Client: Which surface does the binder cover on this target, a PIN domain-containing protein from Natrialbaceae?

Target sequence: MVLLDSTFLIDLFDEDDDAIAALETFDWRDASVSLITVTEVRRGLPEEKIEEFDSILREVGVVQYTIDEGHCALQEHKRLTEDKKSVDNLDLMVAATAIVADEPILTREPETYEPTQAQTQSY

Starting binder: SLAREFARRLEEAAGDPERSSAVRDEALAVGDRRLAEDRRSGIEFLATVLENLPPVPELAKVRFQITLRLFKQRPAVAGDPDLARIIERALASN

Co-folded model of the target and the binder:
Amino acid sequence: MVLLDSTFLIDLFDEDDDAIAALETFDWRDASVSLITVTEVRRGLPEEKIEEFDSILREVGVVQYTIDEGHCALQEHKRLTEDKKSVDNLDLMVAATAIVADEPILTREPETYEPTQAQTQSY
Amino acid sequence: SLAREFARRLEEAAGDPERSSAVRDEALAVGDRRLAEDRRSGIEFLATVLENLPPVPELAKVRFQITLRLFKQRPAVAGDPDLARIIERALASN
């Protein structure tokens, strides 16, 4: 099982060849999406595209951001700060979601999460 | 029907990347052209192809690309219960 980030979802919606090819390795209906990612993608879309995107979301598992994810994000933030590293807040929250769910993040940009303990898969 | 013929050709080409890609591109081009000319005709074509494709990994790409096209029609058919039903039946078969 994998957690899809915004880069994969946008590429899948746009029928990017690499994103489409990744569907041979997993059933996209079994995948998960962070609530943070849902919000991020929807904010960047025109109104008519939001309805189309929401059609995909109805088929996948949306993972909530609870106190467990918040605790994980805090621990990750502290660890990164001690190592003099940083990750954007939204990316840190997505990473925390993946860590708590024990699922790799399927992403075009694995370097985004590299400083965190989240596992990644590229496509 | 043409849609069932495409489903058969897609199944036969499964496992051969070049043939699969060619038949897929052809099927999607027909669906896209019909959607542009007559929404009902395009929806019926795409829905029939999807309903006749087994859920196997070799067909996952074309099944998703047809599914995405039907998703994109949902807003436009919200006021047409017969077309909405055709879309939802096909999506449920997948």

Consultant: The binder's fourth helix lies across a hydrophobic patch formed by the target's Leu12, Phe13, Ile20, Leu23, Trp28 and Ile56, bordered by Glu15, Glu24, Glu52 and Glu59. All structures and binding effects here are computed, not measured. Each variant is compared with the template, the best design so far.

Client: Binder Lys61 touches target Ile20 and Ala21 and salt-bridges Glu24, while binder Lys72 contacts target Phe13 and Glu52. How would you categorise K61L/K72F?

Consultant: Strongly affinity-reducing, by prediction, with no reliable placement of the binder. Removing two positive charges beside an acidic surface may be responsible, but their effects cannot be separated.

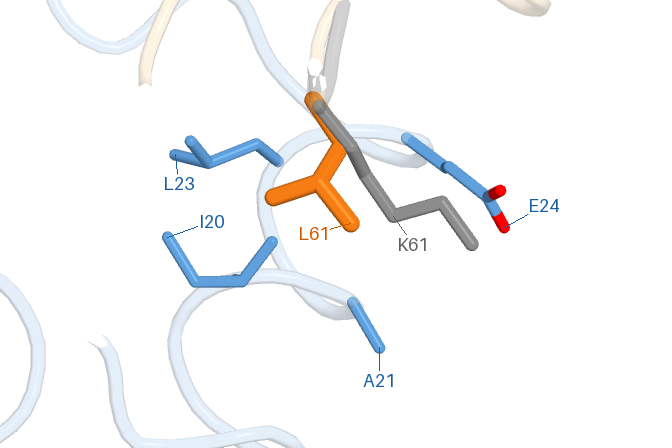
K61L laid onto the template's pose near target Ile20, Ala21 and Glu24, with the old side chain gray, the new one orange and target residues blue. Only one of the repeated predictions is pictured each time, with dashes for its possible hydrogen bonds; a bond that most other predictions lack is treated as absent in the text.

Client: Binder Arg74 hydrogen-bonds to target Ser55 but sits near the like-charged Arg58. What is the binding consequence of R74S?

Consultant: Reduced predicted binding. Serine only grazes Ser55, so arginine's reach seems to be worth more than any relief from repulsion.

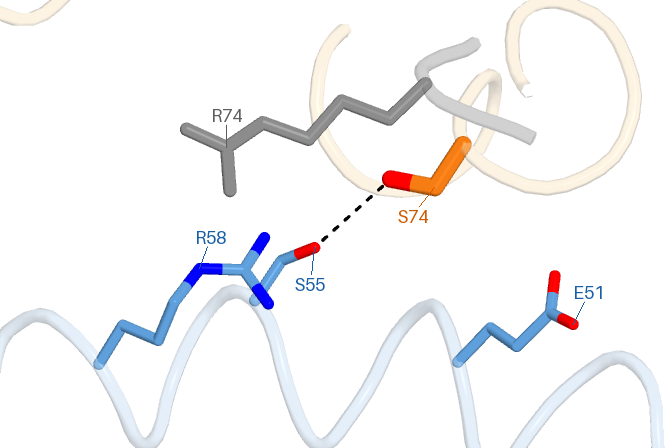
R74S with target Glu51, Ser55 and Arg58.

Client: Binder Leu68 rests against target Phe13 and Glu15. Does changing it along with the Glu24 partner, in K61S/L68Y, cost us anything?

Consultant: Yes, much of the predicted binding. Ser61 hydrogen-bonds to target Glu24 and Tyr68 to the Phe13 backbone. However, the salt bridge goes, and binder Phe71 leaves target Trp28 and Glu59. Either the lost charge or the bulkier ring could be at fault.

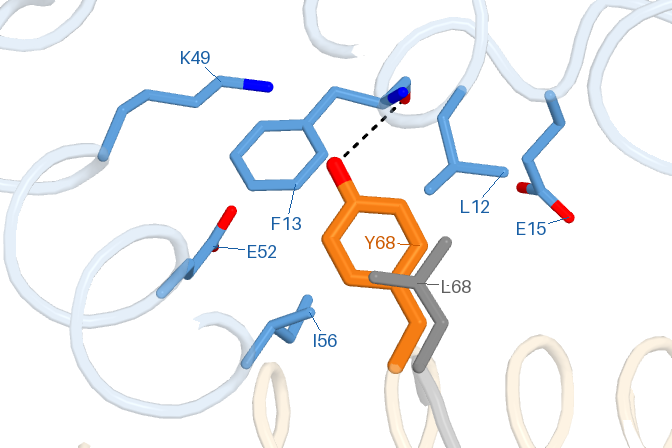
L68Y with target Phe13, Glu15 and Ile56.

Client: Binder Arg69 forms a salt bridge with target Glu15. Where does R69L fall?

Consultant: It is predicted to be strongly affinity-reducing, and no dependable pose emerges. Leucine probably makes a poor neighbour for a carboxylate.

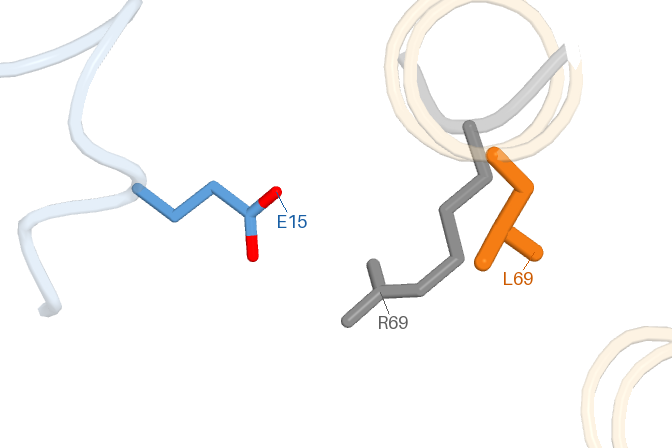
R69L with target Glu15.

Client: Binder Ala60 barely reaches target Leu23, and binder Asn94 just brushes target Arg29. Can you summarise A60Y/N94D?

Consultant: Essentially unaltered binding is expected. Tyr60 meets target Phe26 and Asp27, and Asp94 salt-bridges Arg29. These peripheral contacts apparently add little, and the template stays.

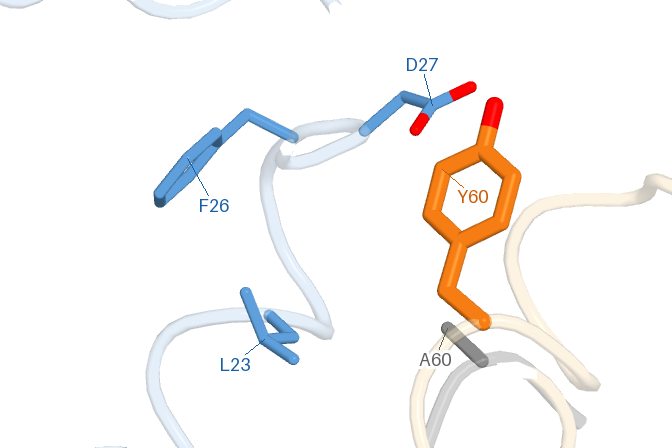
A60Y with target Leu23, Phe26 and Asp27.

Client: Back at the binder's bridge to Glu15, is there a price for R69H?

Consultant: No, predicted binding roughly holds, though the mutation is not adopted. His69 has no steady target contact and the pose shifts. Binder Arg24 now pairs with target Glu15, while binder Lys61 leaves target Glu24 for the Glu15 backbone. That rearrangement may compensate, so the original bridge looks replaceable.

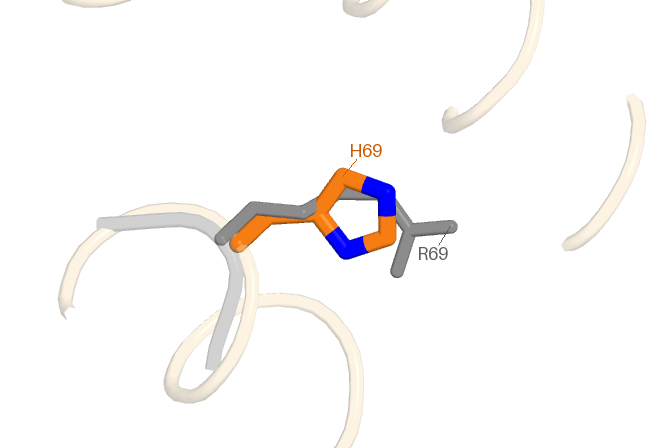
R69H, with the old binder laid onto the new pose and no target residue close enough to draw.

Client: Binder Gln65 hydrogen-bonds to target Glu15 and touches Ile20, and binder Arg74 bonds to target Ser55. Which category fits Q65N/R74H?

Consultant: Sharply affinity-reducing in the prediction, without a trustworthy pose. Both side chains get shorter and may fall short of their partners, though neither is isolated here.

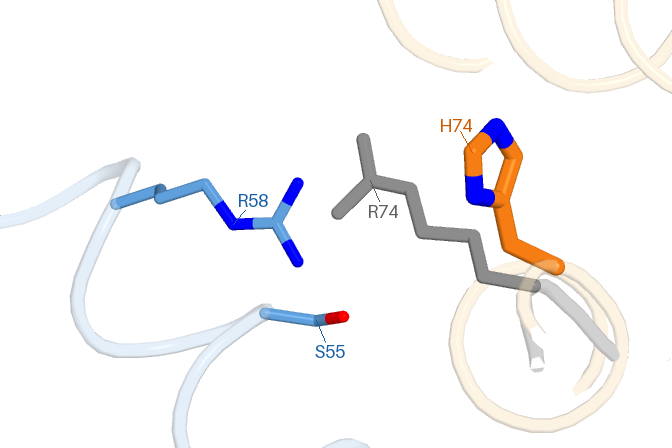
R74H laid onto the template's pose near target Ser55 and Arg58.

Client: Binder Pro75 lightly touches target Glu51, as binder Asn94 does target Arg29. What follows from P75V/N94F?

Consultant: Reduced computed binding. Val75 packs against Glu51 and Phe94 against Arg29, so the contacts do not explain the decline.

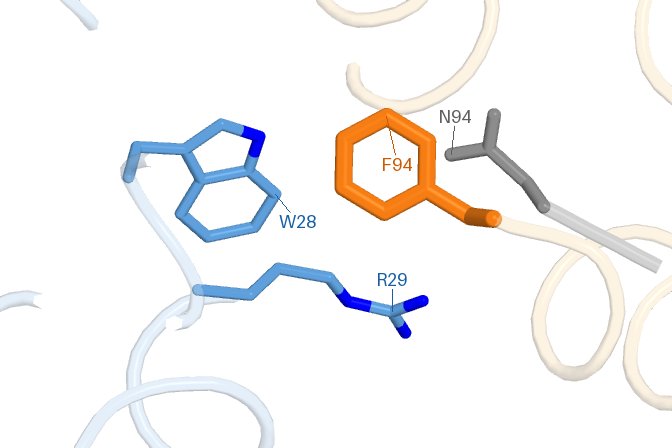
N94F with target Trp28 and Arg29.

Client: Binder Lys72 lies against target Phe13 and Glu52. Does K72Y cost anything?

Consultant: Yes, a large predicted loss. Tyrosine keeps Glu52 but loses Phe13, and binder Phe71 leaves target Ser55, although binder Arg74 gains a bridge to target Glu59. Lysine's flexible chain and positive tip probably suit this partly acidic spot better than a ring.

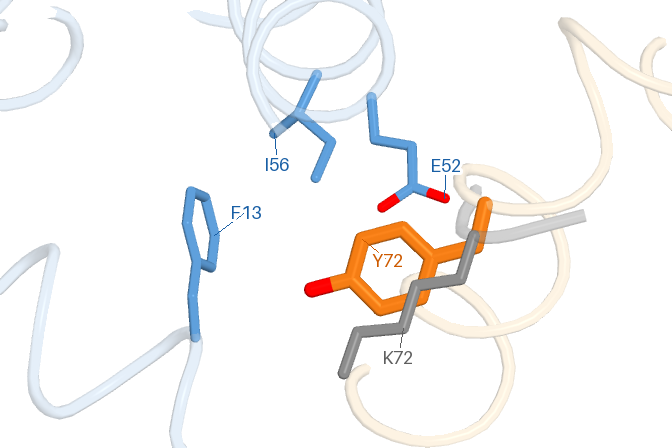
K72Y with target Phe13, Glu52 and Ile56.

Client: Binder Phe64 nestles among target Leu12, Ile20, Leu23 and Trp28, and Arg74 supplies the bond to target Ser55. How do you classify F64P/R74K?

Consultant: Strongly affinity-reducing, as modelled, with no convincing pose. Proline removes the ring and probably disrupts the binding helix, though the lysine may contribute.

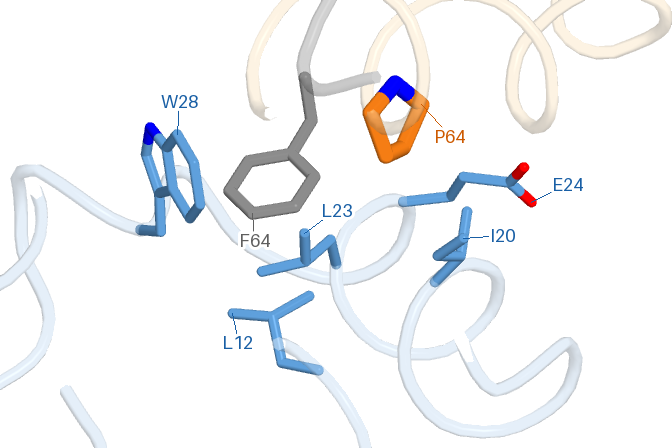
F64P with target Leu12, Ile20, Leu23 and Trp28.

Client: Binder Thr67 skims target Trp28 and Arg29, and binder Arg69 pairs with target Glu15. What does T67K/R69P do to binding?

Consultant: It greatly reduces predicted binding and leaves the placement uncertain. Proline may break the helix, and lysine may be repelled by Arg29.

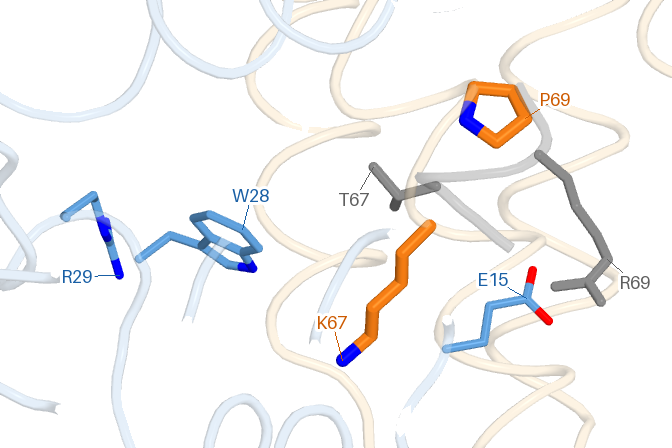
T67K/R69P with target Glu15, Trp28 and Arg29.

Client: Binder Pro75 and Leu91 make only glancing contact with target Glu51 and Arg29, respectively. Do we give anything up with P75I/L91A?

Consultant: No, it gains predicted binding and becomes the template. Ile75 packs against Glu51, and the Ala91 backbone hydrogen-bonds to Arg29. Binder Phe71 and Arg74 add backbone-mediated bonds to target Ser55, though Phe71 loses its packing there and on Trp28. Binder Leu68 moves from target Phe13 to Ile56. The helix may seat better, but the earlier variant with valine at 75 fared worse, so removing proline is no guarantee. Neither mutation can take sole credit.

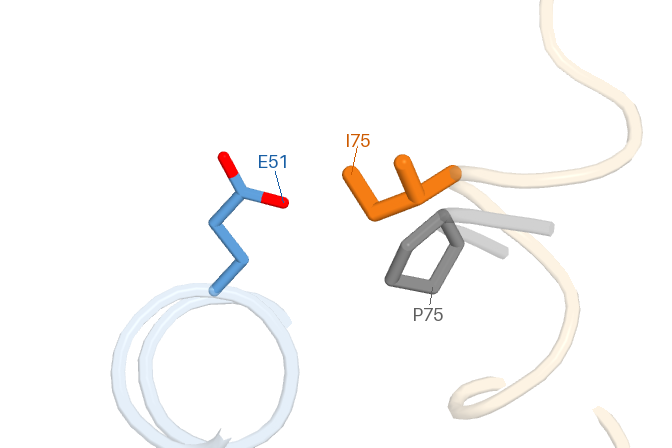
P75I with target Glu51.

Client: In this template, binder Arg69 still bridges to target Glu15. What category is R69I?

Consultant: Strongly affinity-reducing by prediction, with no settled pose. With leucine also unfavourable and histidine tolerated, the position seems to prefer a polar side chain.

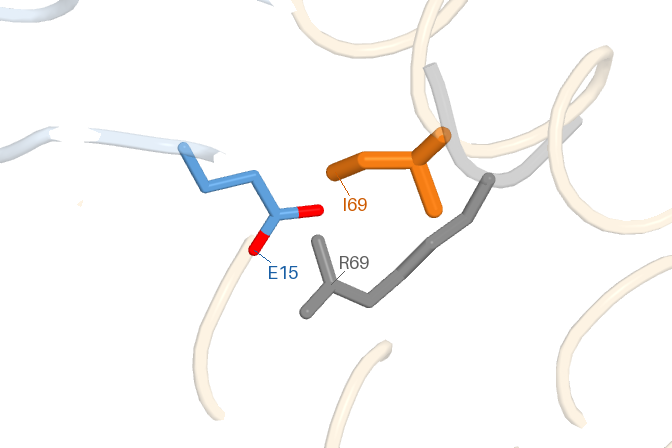
R69I with target Glu15.

Client: Binder Arg74 now bonds to target Ser55 and salt-bridges Glu59, while the binder's Ala91 backbone bonds to target Arg29. What is your summary of R74L/A91I?

Consultant: Much reduced binding is expected. Ile91 keeps the backbone bond, but Leu74 has no lasting target contact, and binder Phe71 loses its hydrogen bond to Ser55. Losing arginine's polar contacts is the likelier cause, in line with R74S.

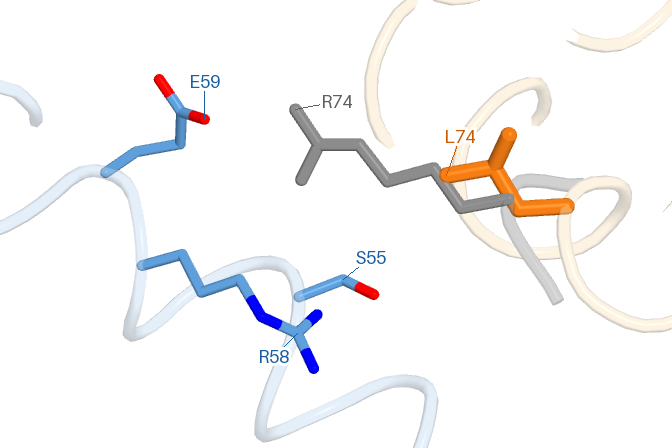
R74L with target Ser55, Arg58 and Glu59.

Client: Binder Gln65 and Arg69 both engage target Glu15, with Gln65 also on Ile20. Does Q65L/R69H carry a cost?

Consultant: Yes, predicted binding falls steeply and no pose is credible. R69H alone was tolerated on the earlier template, which suggests that the trouble is Leu65 or losing both Glu15 partners together.

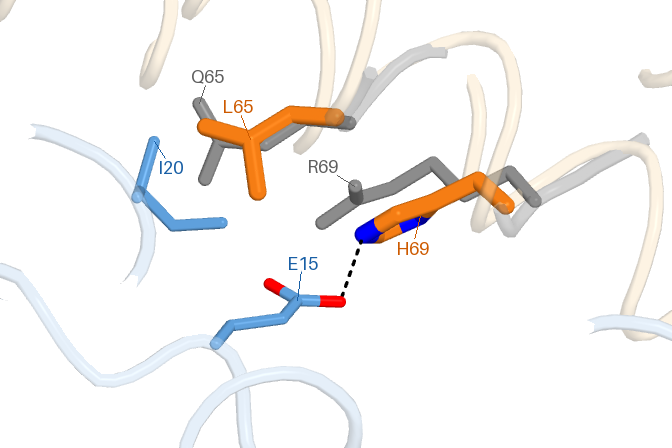
Q65L/R69H with target Glu15 and Ile20.

Client: Binder Phe64 still contacts target Leu12, Ile20, Leu23 and Trp28. How would you categorise F64H?

Consultant: Affinity-enhancing, by prediction, and it joins the template. His64 keeps Leu23 and hydrogen-bonds to target Glu24. The pose shifts, with binder Leu68 taking over target Leu12 and Trp28, and binder Lys61 leaving target Ile20 and Ala21 and bridging to Asp17. A smaller polar ring probably suits this boundary between hydrophobic and acidic residues.

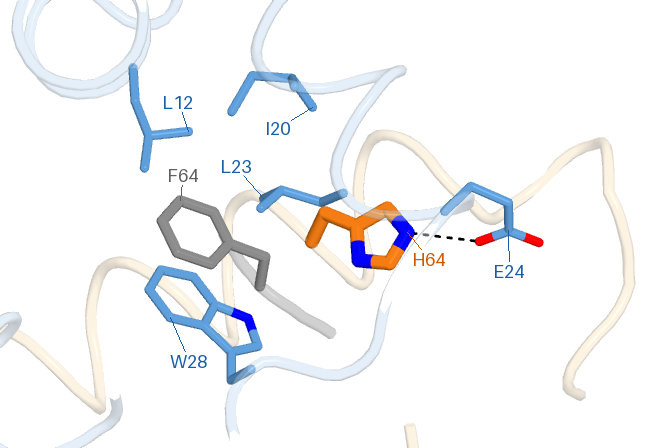
F64H with target Leu12, Ile20, Leu23, Glu24 and Trp28.

Client: Binder Phe71 now leans on target Trp28 and Glu59, while binder Gln73 hardly touches target Ser55. What is the consequence of F71I/Q73R?

Consultant: Reduced predicted binding. Ile71 contacts target Ile56 and Glu59 but loses Trp28, and Arg73 only skims Glu52 and Ser55. Binder Gln65 loses its bond to target Glu15, and binder Glu88 nears the like-charged target Glu59. Lost aromatic packing may matter, though the mutations are not separated.

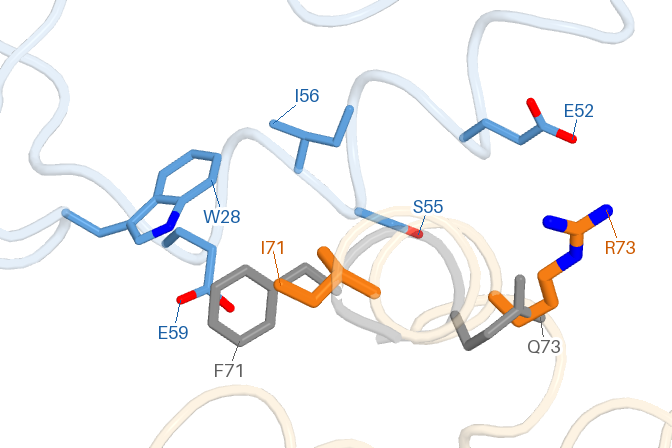
F71I/Q73R with target Trp28, Glu52, Ser55, Ile56 and Glu59.

Client: Which design is best overall?

Consultant: The one carrying F64H/P75I/L91A, predicted to bind far better than the start and with a confidently modelled interface.

Final binder: SLAREFARRLEEAAGDPERSSAVRDEALAVGDRRLAEDRRSGIEFLATVLENLPPVPELAKVRHQITLRLFKQRIAVAGDPDLARIIERAAASN

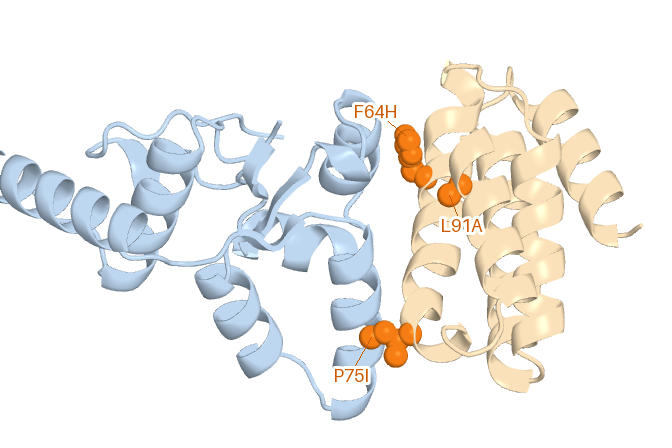
The final complex, with the target pale blue, the binder pale orange and side chains that differ from the start as orange spheres.

Client: So what does this target want from a binder?

Consultant: The predictions favour an unbroken helix with a hydrophobic centre and polar flanks. Centrally, binder Leu68 covers target Leu12, Trp28 and Ile56, and binder Phe71 lays its ring against Trp28 and Glu59. At one end, binder Ile75 contacts target Glu51, Asp54, Ser55 and Arg58, having arrived together with the small Ala91.

Around these, the predictions favour positive or hydrogen-bonding side chains facing the target's acids: Lys61 for Asp17, His64 for Glu24, Gln65 and Arg69 for Glu15, Lys72 beside Glu52 and Phe13, and Arg74 for Glu59 and Ser55.

They disfavour aliphatic residues at binder position 69, tyrosine at 72 and shortening Arg74 to serine. Variants with proline in mid-helix also fare badly, though always alongside another mutation. Extra contacts at the rim, as at binder positions 60 and 94, bring no predicted gain in the combinations tried.